A methionine, flexible and greasy, sat in a loop just beyond two glutamates, offering a binder something hydrophobic right beside something charged. That loop belonged to our target, the probable RNA 3'-terminal phosphate cyclase-like protein of Arabidopsis thaliana. Every structure and every effect on binding described here came from prediction, not from measurement at the bench.

The target's sequence was: MVMMKKMKGSQSFRQRLLLSTLSSTPISIDEIRADETIPGLRPHEVNLLRLLEIVTDDAVVDINETGTRLKYKPGTIVGGKNLVHSCSLSRSIGYYLEPLLLLGLFGKKPLSIRLKGITNDPRDASVDTFRSTTLNIIKRFGVPAEDLELKIEARGVAPNGGGEVLLTVPNIKTLSAVHWVEEGMVKKIRGTTFSTRVTSDFEHSMRFAARGIFNNLLPDVHIFQDHRAGAQAGKSPGYGISLAAETTTGCFISADTTVSCERPDETGELDVEKKERSPAEDTGVEVASWLLQEIEKGGVVDSTHQGLLFLLCALSEQDVSKVRVGTLSPYAVETLRNIKEFLGVKFAIKPDPLTGTVILKCTGSGLINLSRKLS

The binder was a nanobody of 118 residues, and it began as: EVQLVESGGGLVQPGRSLTLSCAASGFTFSSYAYGWYRQAPGKQRELVAAISGGSTLYADSVKGRFTISRDNAKNSIYLQMNSLRPEDTALYYCARGHKYLVSYFDYWGQGTQVTVSS

Modelled complex:
Amino acid sequence: MVMMKKMKGSQSFRQRLLLSTLSSTPISIDEIRADETIPGLRPHEVNLLRLLEIVTDDAVVDINETGTRLKYKPGTIVGGKNLVHSCSLSRSIGYYLEPLLLLGLFGKKPLSIRLKGITNDPRDASVDTFRSTTLNIIKRFGVPAEDLELKIEARGVAPNGGGEVLLTVPNIKTLSAVHWVEEGMVKKIRGTTFSTRVTSDFEHSMRFAARGIFNNLLPDVHIFQDHRAGAQAGKSPGYGISLAAETTTGCFISADTTVSCERPDETGELDVEKKERSPAEDTGVEVASWLLQEIEKGGVVDSTHQGLLFLLCALSEQDVSKVRVGTLSPYAVETLRNIKEFLGVKFAIKPDPLTGTVILKCTGSGLINLSRKLS
Amino acid sequence: EVQLVESGGGLVQPGRSLTLSCAASGFTFSSYAYGWYRQAPGKQRELVAAISGGSTLYADSVKGRFTISRDNAKNSIYLQMNSLRPEDTALYYCARGHKYLVSYFDYWGQGTQVTVSS
């Protein structure tokens, strides 16, 4: 007898669907923003459900008229080639990449999918951060490096997007447990600036300001410019910067941001609070300073990647994983709760007062891709 | 208050070995990274080696010949210099820095002279 897991509220929607699908656990979610002026699921949440229908077989999605109740019966993860998905513009492509990376690993076939939408937005990790940092974290769990790739075909920012990426994810049988506790020392910083439908001088200003922060700290800093024109520039003006620090032990710590003129809120409507563009110099300083703060916190990942790290540990083989992180983010704490709820995996958490970091240990759930096809 | 005191420098023949020591006091030793820099006459100060926790980094010119180490119980940092060459002649400085940034050092010792000459 398969029981539907009952839940309430809008929190953790992306992770609830991810974990429901990976664990084959039907879920029922009630009271989705039931007390808000605009109740129910947001456009990007509905769009995620459509994406799940593309990459799985036989998923059942039942949403009530107001969107305040969802019943979801997960399908079998298939993957496949030549898939295309137009992401909602209320969030960036990064919102969808996070669950797709994990789902693709456990599909019947390798995943190759084009995602169209917003590539860079401050509410989600950018496609640059996924390429520079996120994929490298996943590779440490035994995922073949050559088959895990993200290609940026066109850039797009809010409100109108027009960006496009090609994601490839190998299907695997299992994830390996890890022992990953040594941060090392930062040996180099790499970055990318981009600009779409604005002068490339914004990229020069951001790069110059960021290098001003790093010049007294380490010598190996390279920030590349990615000015896009024509069809590759998307449909809206914007610019941004993504930075990643690589350490001597192979850790990547990242920070990014994007500036755009207007952005839809999570309901798909334009934000009523119009924001002036930040000067490009200030944007460069902001991201460089944020990167240094993430480095200072310690840990083998930055605070925005803690959730992914814990998901990977919990999905891995039934052996002990041990990882070091900085101060746990609120998203990371919620991730630990959802992991326990869906996978039954508990993390032992031990502060290290000498370094100000935290050690987490778990025995992975031992998820095995039983549907994997070798052809 | 913060003190870094180097010792162990001297005159040695090419091909010989020398061990530099750096005694640290006035702060929590384990909270920082440490490095050895050197400055030859007429040249700028250059990083020779750095250590943070168990991680080390070496300049290309000394890789395979020099070894940096630390003893947390003695609040000390060491540089083992093997197969010394005349171009290693320099004033060697011990430095304290940020535990995760290779080139950010905020305190320096007075230095100890190493001269490699036949």

Residues were numbered sequentially along each chain, not by an antibody scheme. Each variant was made from the parent sequence, meaning the best design up to that point, and compared with it.

For Leu101Phe+Val102Ile+Ser103Thr, predicted binding to the target was as poor as before. These mutations in CDR3, the nanobody's third binding loop, added an aromatic ring and enlarged two neighbours. Neither the starting design nor the variant could be placed reliably on the target, and the parent sequence stood.

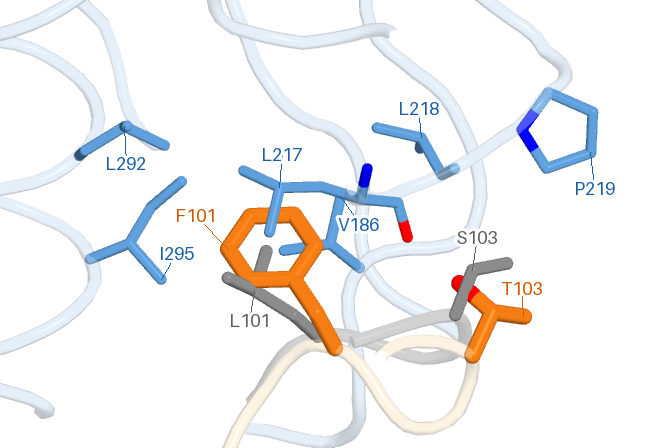
Leu101Phe and Ser103Thr, with old side chains in gray, new ones in orange, and target residues including Val186, Leu217 and Leu292 in blue. Dashes in these pictures mark polar contacts in a single prediction; the discussion ignores those that don't recur across predictions.

The computed outcome of Leu101Phe+Ser103Thr was no change. Leaving the binder's Val102 alone did not rescue the other two mutations, and the binding geometry remained uncertain.

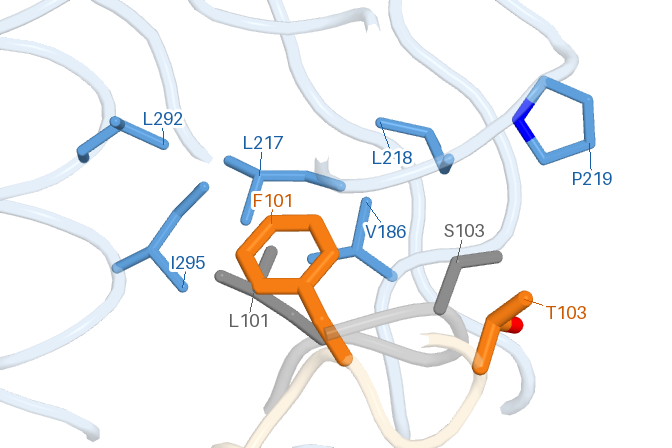
Leu101Phe+Ser103Thr, shown with the target's Val186, Leu217, Pro219 and Ile295.

The Tyr100Arg+Ser103Thr variant was expected to bind about equally poorly. It exchanged an aromatic CDR3 side chain for a long, positively charged one, again without a dependable interface.

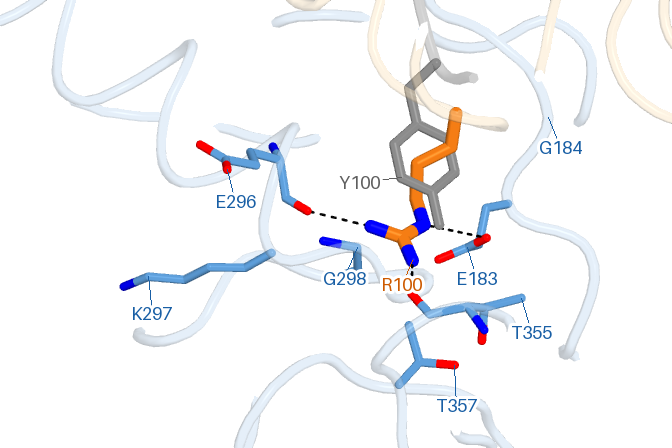
Tyr100Arg, shown with the target's Glu183, Glu296 and Thr355.

The binder was next changed by Ser103Glu, and what followed for modelled binding was no net effect. A negative charge here was not enough to settle the nanobody on the target.

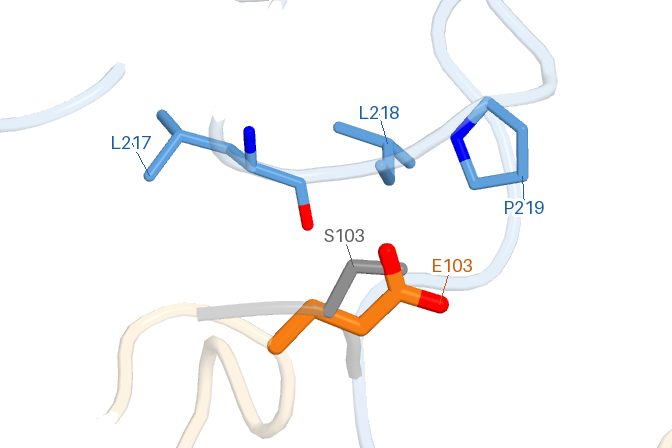
Ser103Glu, shown with the target's Leu217, Leu218 and Pro219.

For the Leu101Trp+Ser103Thr variant, the predicted result was a gain over the parent sequence. Its placement was still uncertain, so no contact could explain why. Since Thr103 had not helped alongside phenylalanine, the larger tryptophan ring plausibly made the difference in this setting. Both mutations were carried forward.

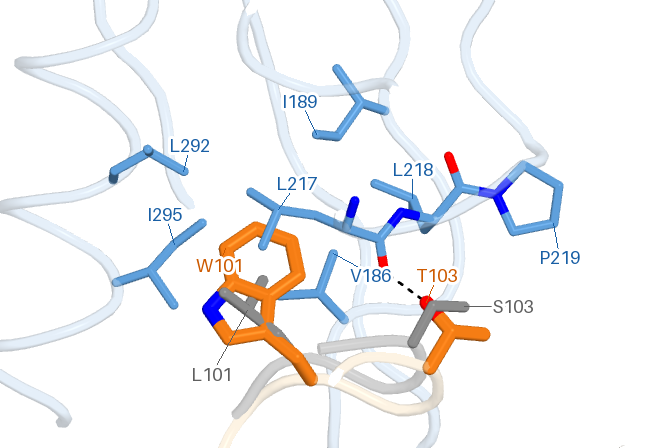
Leu101Trp+Ser103Thr, shown with the target's Val186, Ile189, Leu217 and Leu292.

For Trp101Leu+Thr103Pro, computed binding was lower. The variant gave up the large ring and introduced proline, which restricts a loop's backbone. Without a trustworthy complex, either could have been responsible.

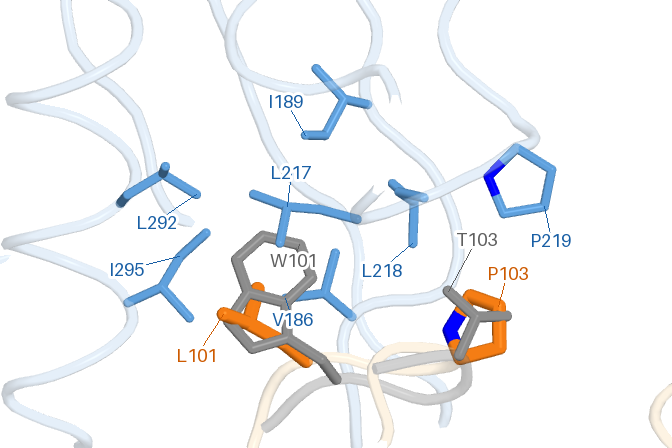
Trp101Leu+Thr103Pro, shown with the target's Val186, Leu217, Leu218 and Pro219.

The predicted outcome of Ser31Tyr+Trp101Leu for engagement of the target was a loss. An aromatic ring was added in CDR1 while one was removed from CDR3, and there were still no reliable contacts to interpret.

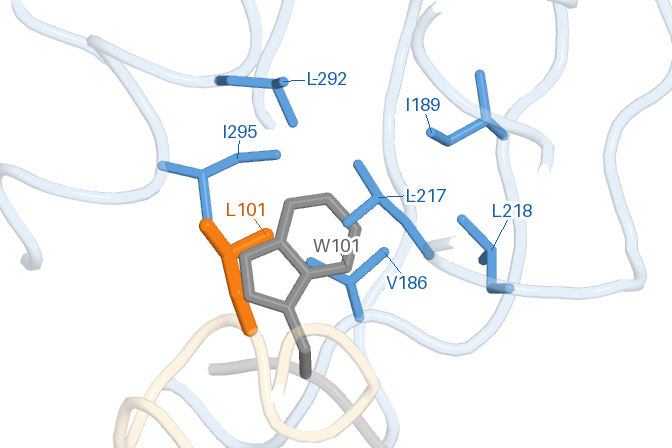
Trp101Leu, shown with the target's Val186, Ile189 and Leu217.

The Gly54Lys+Trp101Leu variant was expected to bind worse. It put a positive charge in CDR2 and again lacked a settled position. All three variants that restored Leu101 had fallen back, which suggested that losing tryptophan was the shared cost, although none tested that alone.

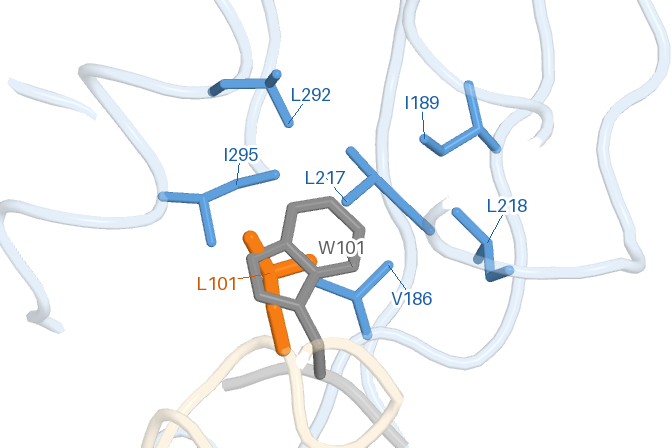
Trp101Leu, shown with the target's Leu218, Leu292 and Ile295.

Then the binder was changed by His98Arg+Trp101Phe+Tyr104Glu, and what followed was a large enhancement of predicted binding. For the first time, the complex was modelled with confidence. The binder's Arg98 formed a salt bridge with the target's Glu296 and lay against its Leu217 and Leu292, using both a charged tip and a hydrocarbon stem. The binder's Phe101 nestled among the target's Val186, Leu217, Leu292 and Ile295, a hydrophobic patch well suited to a ring, while Glu104 rested on the target's Asn216 and Leu217.

Phe101 with Thr103 had achieved nothing earlier, so Arg98, Glu104 or both presumably supplied what had been missing. All three mutations entered the parent sequence.

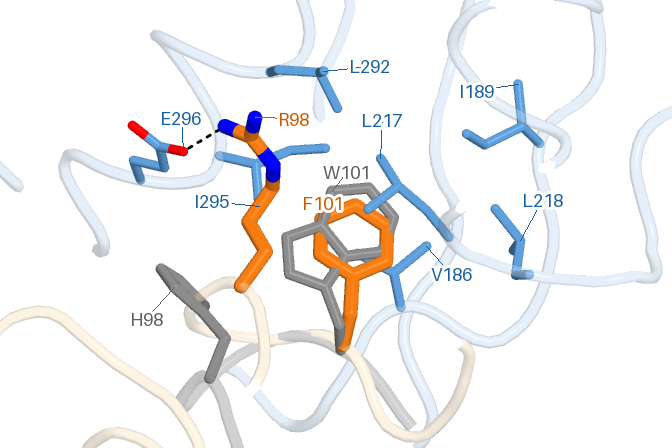
His98Arg and Trp101Phe, shown with the target's Val186, Leu217, Leu292, Ile295 and Glu296.

With Ala33Ser+Leu57Ile+Glu104Tyr, the computed result was a gain over the parent sequence. Where glutamate had touched the target's Asn216 and Leu217, the restored tyrosine also reached Asn215, Leu218 and Pro219. A broad ring with a polar tip seemed a good match for that mixed surface. In CDR2, Leu57 had only grazed the target's loop methionine, Met185, whereas Ile57 packed against it. Position 33 made no lasting contact either way.

Elsewhere, the binder's Thr103 gained contact with the target's Leu218 but lost a hydrogen bond to the Leu217 backbone, and the binder's Ala50 left Met185. The three mutations were kept together, their individual shares unknown.

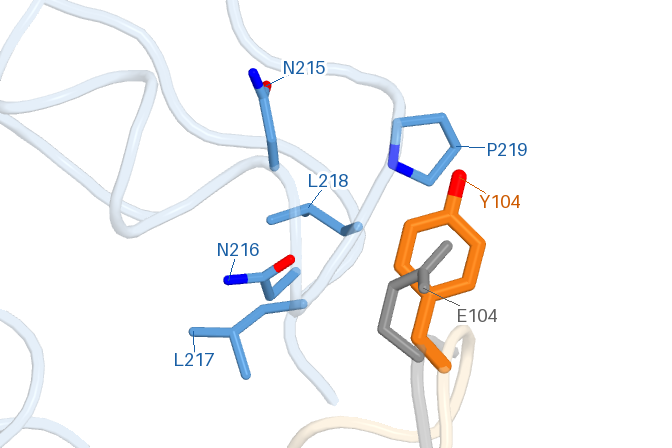
Glu104Tyr, shown with the target's Asn215 through Pro219.

For Ser33Ala+Ile57Val+Phe105Met, predicted binding was about steady. The smaller valine still reached the target's Met185, and positions 33 and 105 had no stable contacts. The binder's Ser55 gained hydrogen bonds to the target's Glu182 and Glu183 backbone, and its Arg70 to the target's Leu354 backbone, while some packing on Met185 and Leu218 disappeared. Those shifts may have cancelled out, and the parent sequence stayed.

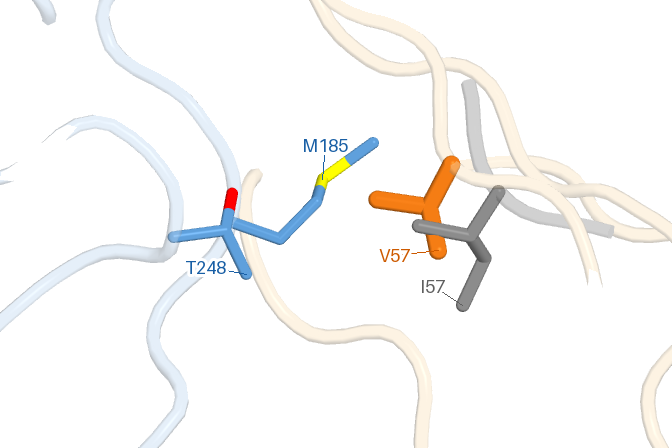
Ile57Val, shown with the target's Met185 and Thr248.

The modelled outcome of Ser33Ala+Thr103Asp was essentially no change. Aspartate lay against the target's Leu218 and Pro219 as threonine had, suggesting that a short acidic side chain was tolerated. On the binder, Ala50 replaced Ser52 and Ser55 against the target's Met185, and Lys99 lost its hydrogen bond to the target's Thr355 backbone. The variant was not adopted.

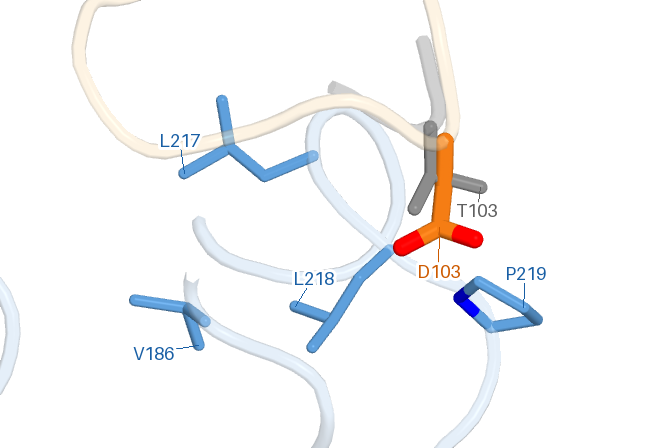
Thr103Asp, shown with the target's Leu217, Leu218 and Pro219.

The Ser33Ala+Ser52Ala variant was predicted to bind far worse. The contacts did not explain this, since Ala52 touched the target's Met185 just as serine had and position 33 remained uninvolved. Ser33Ala had appeared in two neutral variants, so suspicion fell on Ser52Ala. Perhaps that serine's hydroxyl helped hold CDR2 in shape.

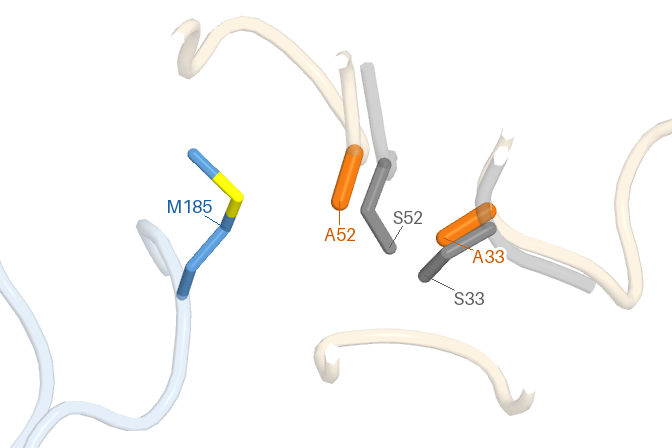
Ser33Ala+Ser52Ala, shown with the target's Met185.

The binder was then changed by Ser33Ala+Gly97Asp+Thr103Arg, and a large impairment of computed binding followed. Arg103 kept threonine's contact with the target's Pro219 but lost Leu218, and the binder's Ser55 came away from the target's Met185. Arginine may have been too long for this spot. Position 97 made no steady contact before or after, but replacing a flexible glycine at the base of CDR3 could also have distorted the loop.

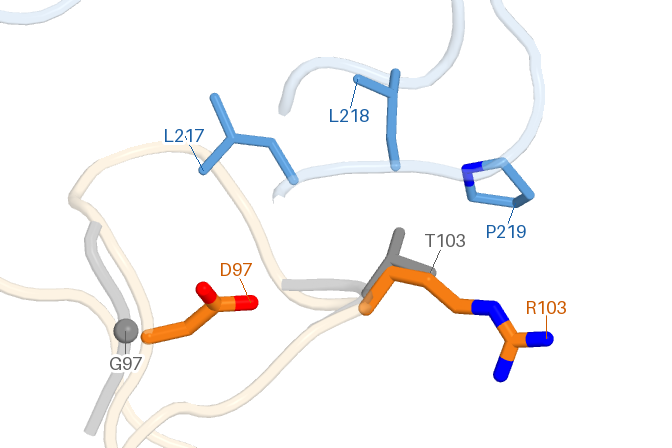
Gly97Asp and Thr103Arg, shown with the target's Leu217, Leu218 and Pro219.

For Tyr34Leu+Thr103Asp+Phe105Met, the predicted result was a gain over the parent sequence. No new contact accounted for it. Asp103 retained the target's Leu218 and Pro219, positions 34 and 105 stayed out of steady contact, and the binder's Ser55 lost its packing on the target's Met185. Thr103Asp and Phe105Met had each appeared in neutral variants, so Tyr34Leu, or the combination, may have improved how the nanobody supported its loops. All three were carried forward.

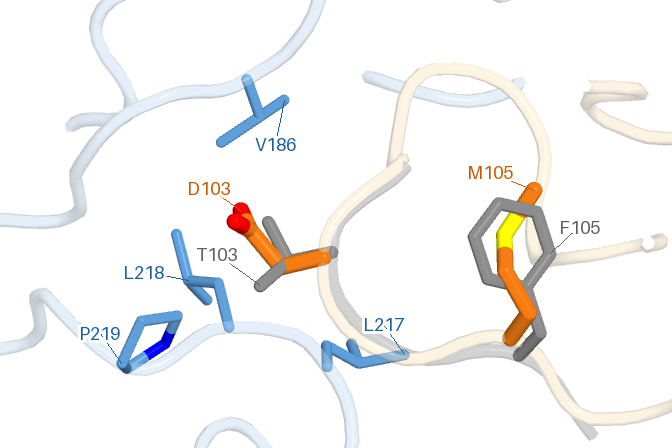
Thr103Asp and Phe105Met, shown with the target's Val186, Leu217, Leu218 and Pro219.

For Ser30Phe+Tyr100Met+Tyr104Lys, modelled binding was lower. Met100 preserved the backbone-to-backbone hydrogen bond with the target's Val186, but lost tyrosine's hydrogen bond to Glu183 and its packing on Glu296 and Gly298. Lys104 bonded to the target's Asn215 backbone but no longer covered Leu218 or Pro219. Position 30 merely brushed the target's Leu354 either way. Hydrogen bonds elsewhere were gained to the target's Glu182, Glu296 and Leu354, and lost to Thr355. The new bonds apparently could not make up for the two missing tyrosines.

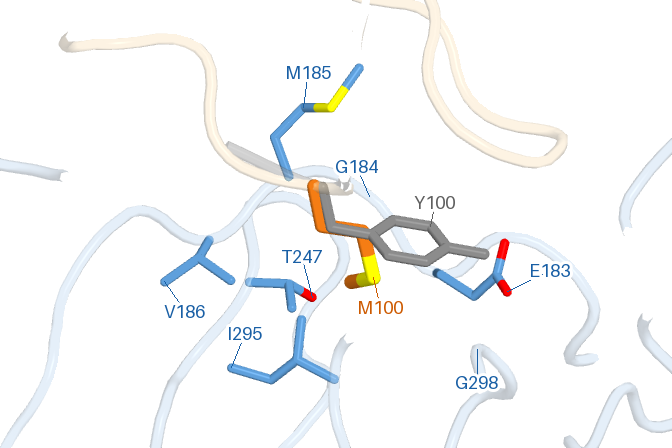
Tyr100Met, shown with the target's Glu183, Val186, Ile295 and Gly298.

The predicted outcome of Ser33Ala+Leu34Met+Tyr107Val was a loss. None of these binder positions held a stable contact with the target before or after, so the cause was presumably indirect, perhaps altered packing within the nanobody.

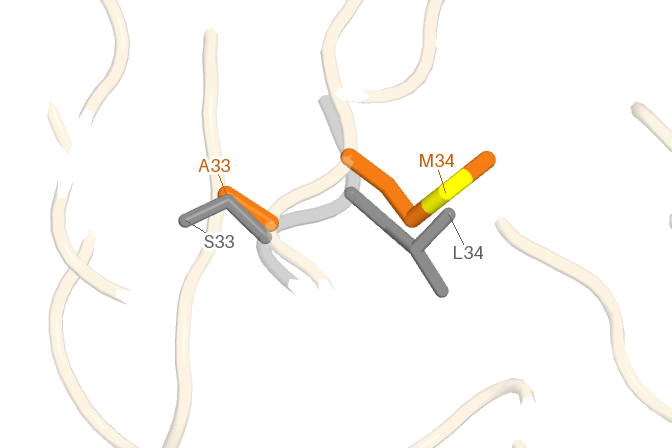
Ser33Ala and Leu34Met, with no target residue near enough to be drawn.

The best design overall was therefore the one produced by Tyr34Leu+Thr103Asp+Phe105Met. Relative to the start, it carried Ala33Ser+Tyr34Leu+Leu57Ile+His98Arg+Leu101Phe+Ser103Asp+Phe105Met, and it was predicted to bind far better, through a confidently modelled interface.

Its sequence was: EVQLVESGGGLVQPGRSLTLSCAASGFTFSSYSLGWYRQAPGKQRELVAAISGGSTIYADSVKGRFTISRDNAKNSIYLQMNSLRPEDTALYYCARGRKYFVDYMDYWGQGTQVTVSS

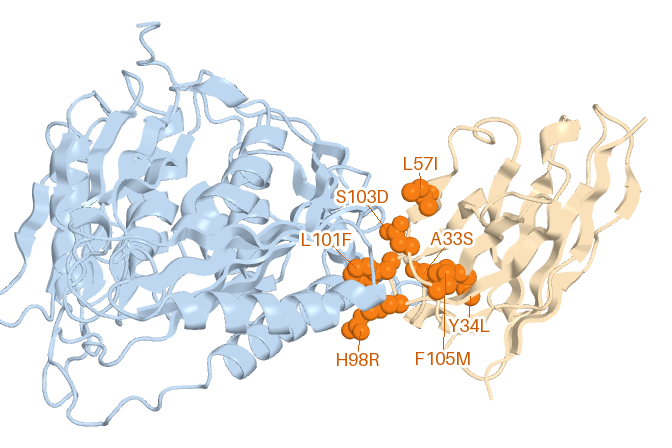
The whole final complex, with the target in pale blue, the binder in pale orange, and side chains that differ from the start as orange spheres.

So what did this target want? The predictions favored an interface carried mainly by CDR3. Arginine at 98 paired with the target's Glu296, and phenylalanine at 101 covered the hydrophobic patch around its Leu217 and Leu292. Tyrosines suited both 100, bonding to the target's Glu183, and 104, spanning its Asn215 through Pro219. A short threonine or aspartate served at 103, while Lys99 reached the target's Thr355 backbone. Around the target's Met185, the favored arrangement was the binder's Ser52, Val102 and a branched isoleucine or valine at 57, with Ser55 hydrogen bonding to the same target loop.

The predictions argued against variants that removed both tyrosines, put alanine at 52, or combined aspartate at 97 with arginine at 103, although none of those mutations was tested alone. They also favored care at positions such as 34, 105 and 107, where combinations of mutations shifted computed binding even though those side chains made no steady contact with the target.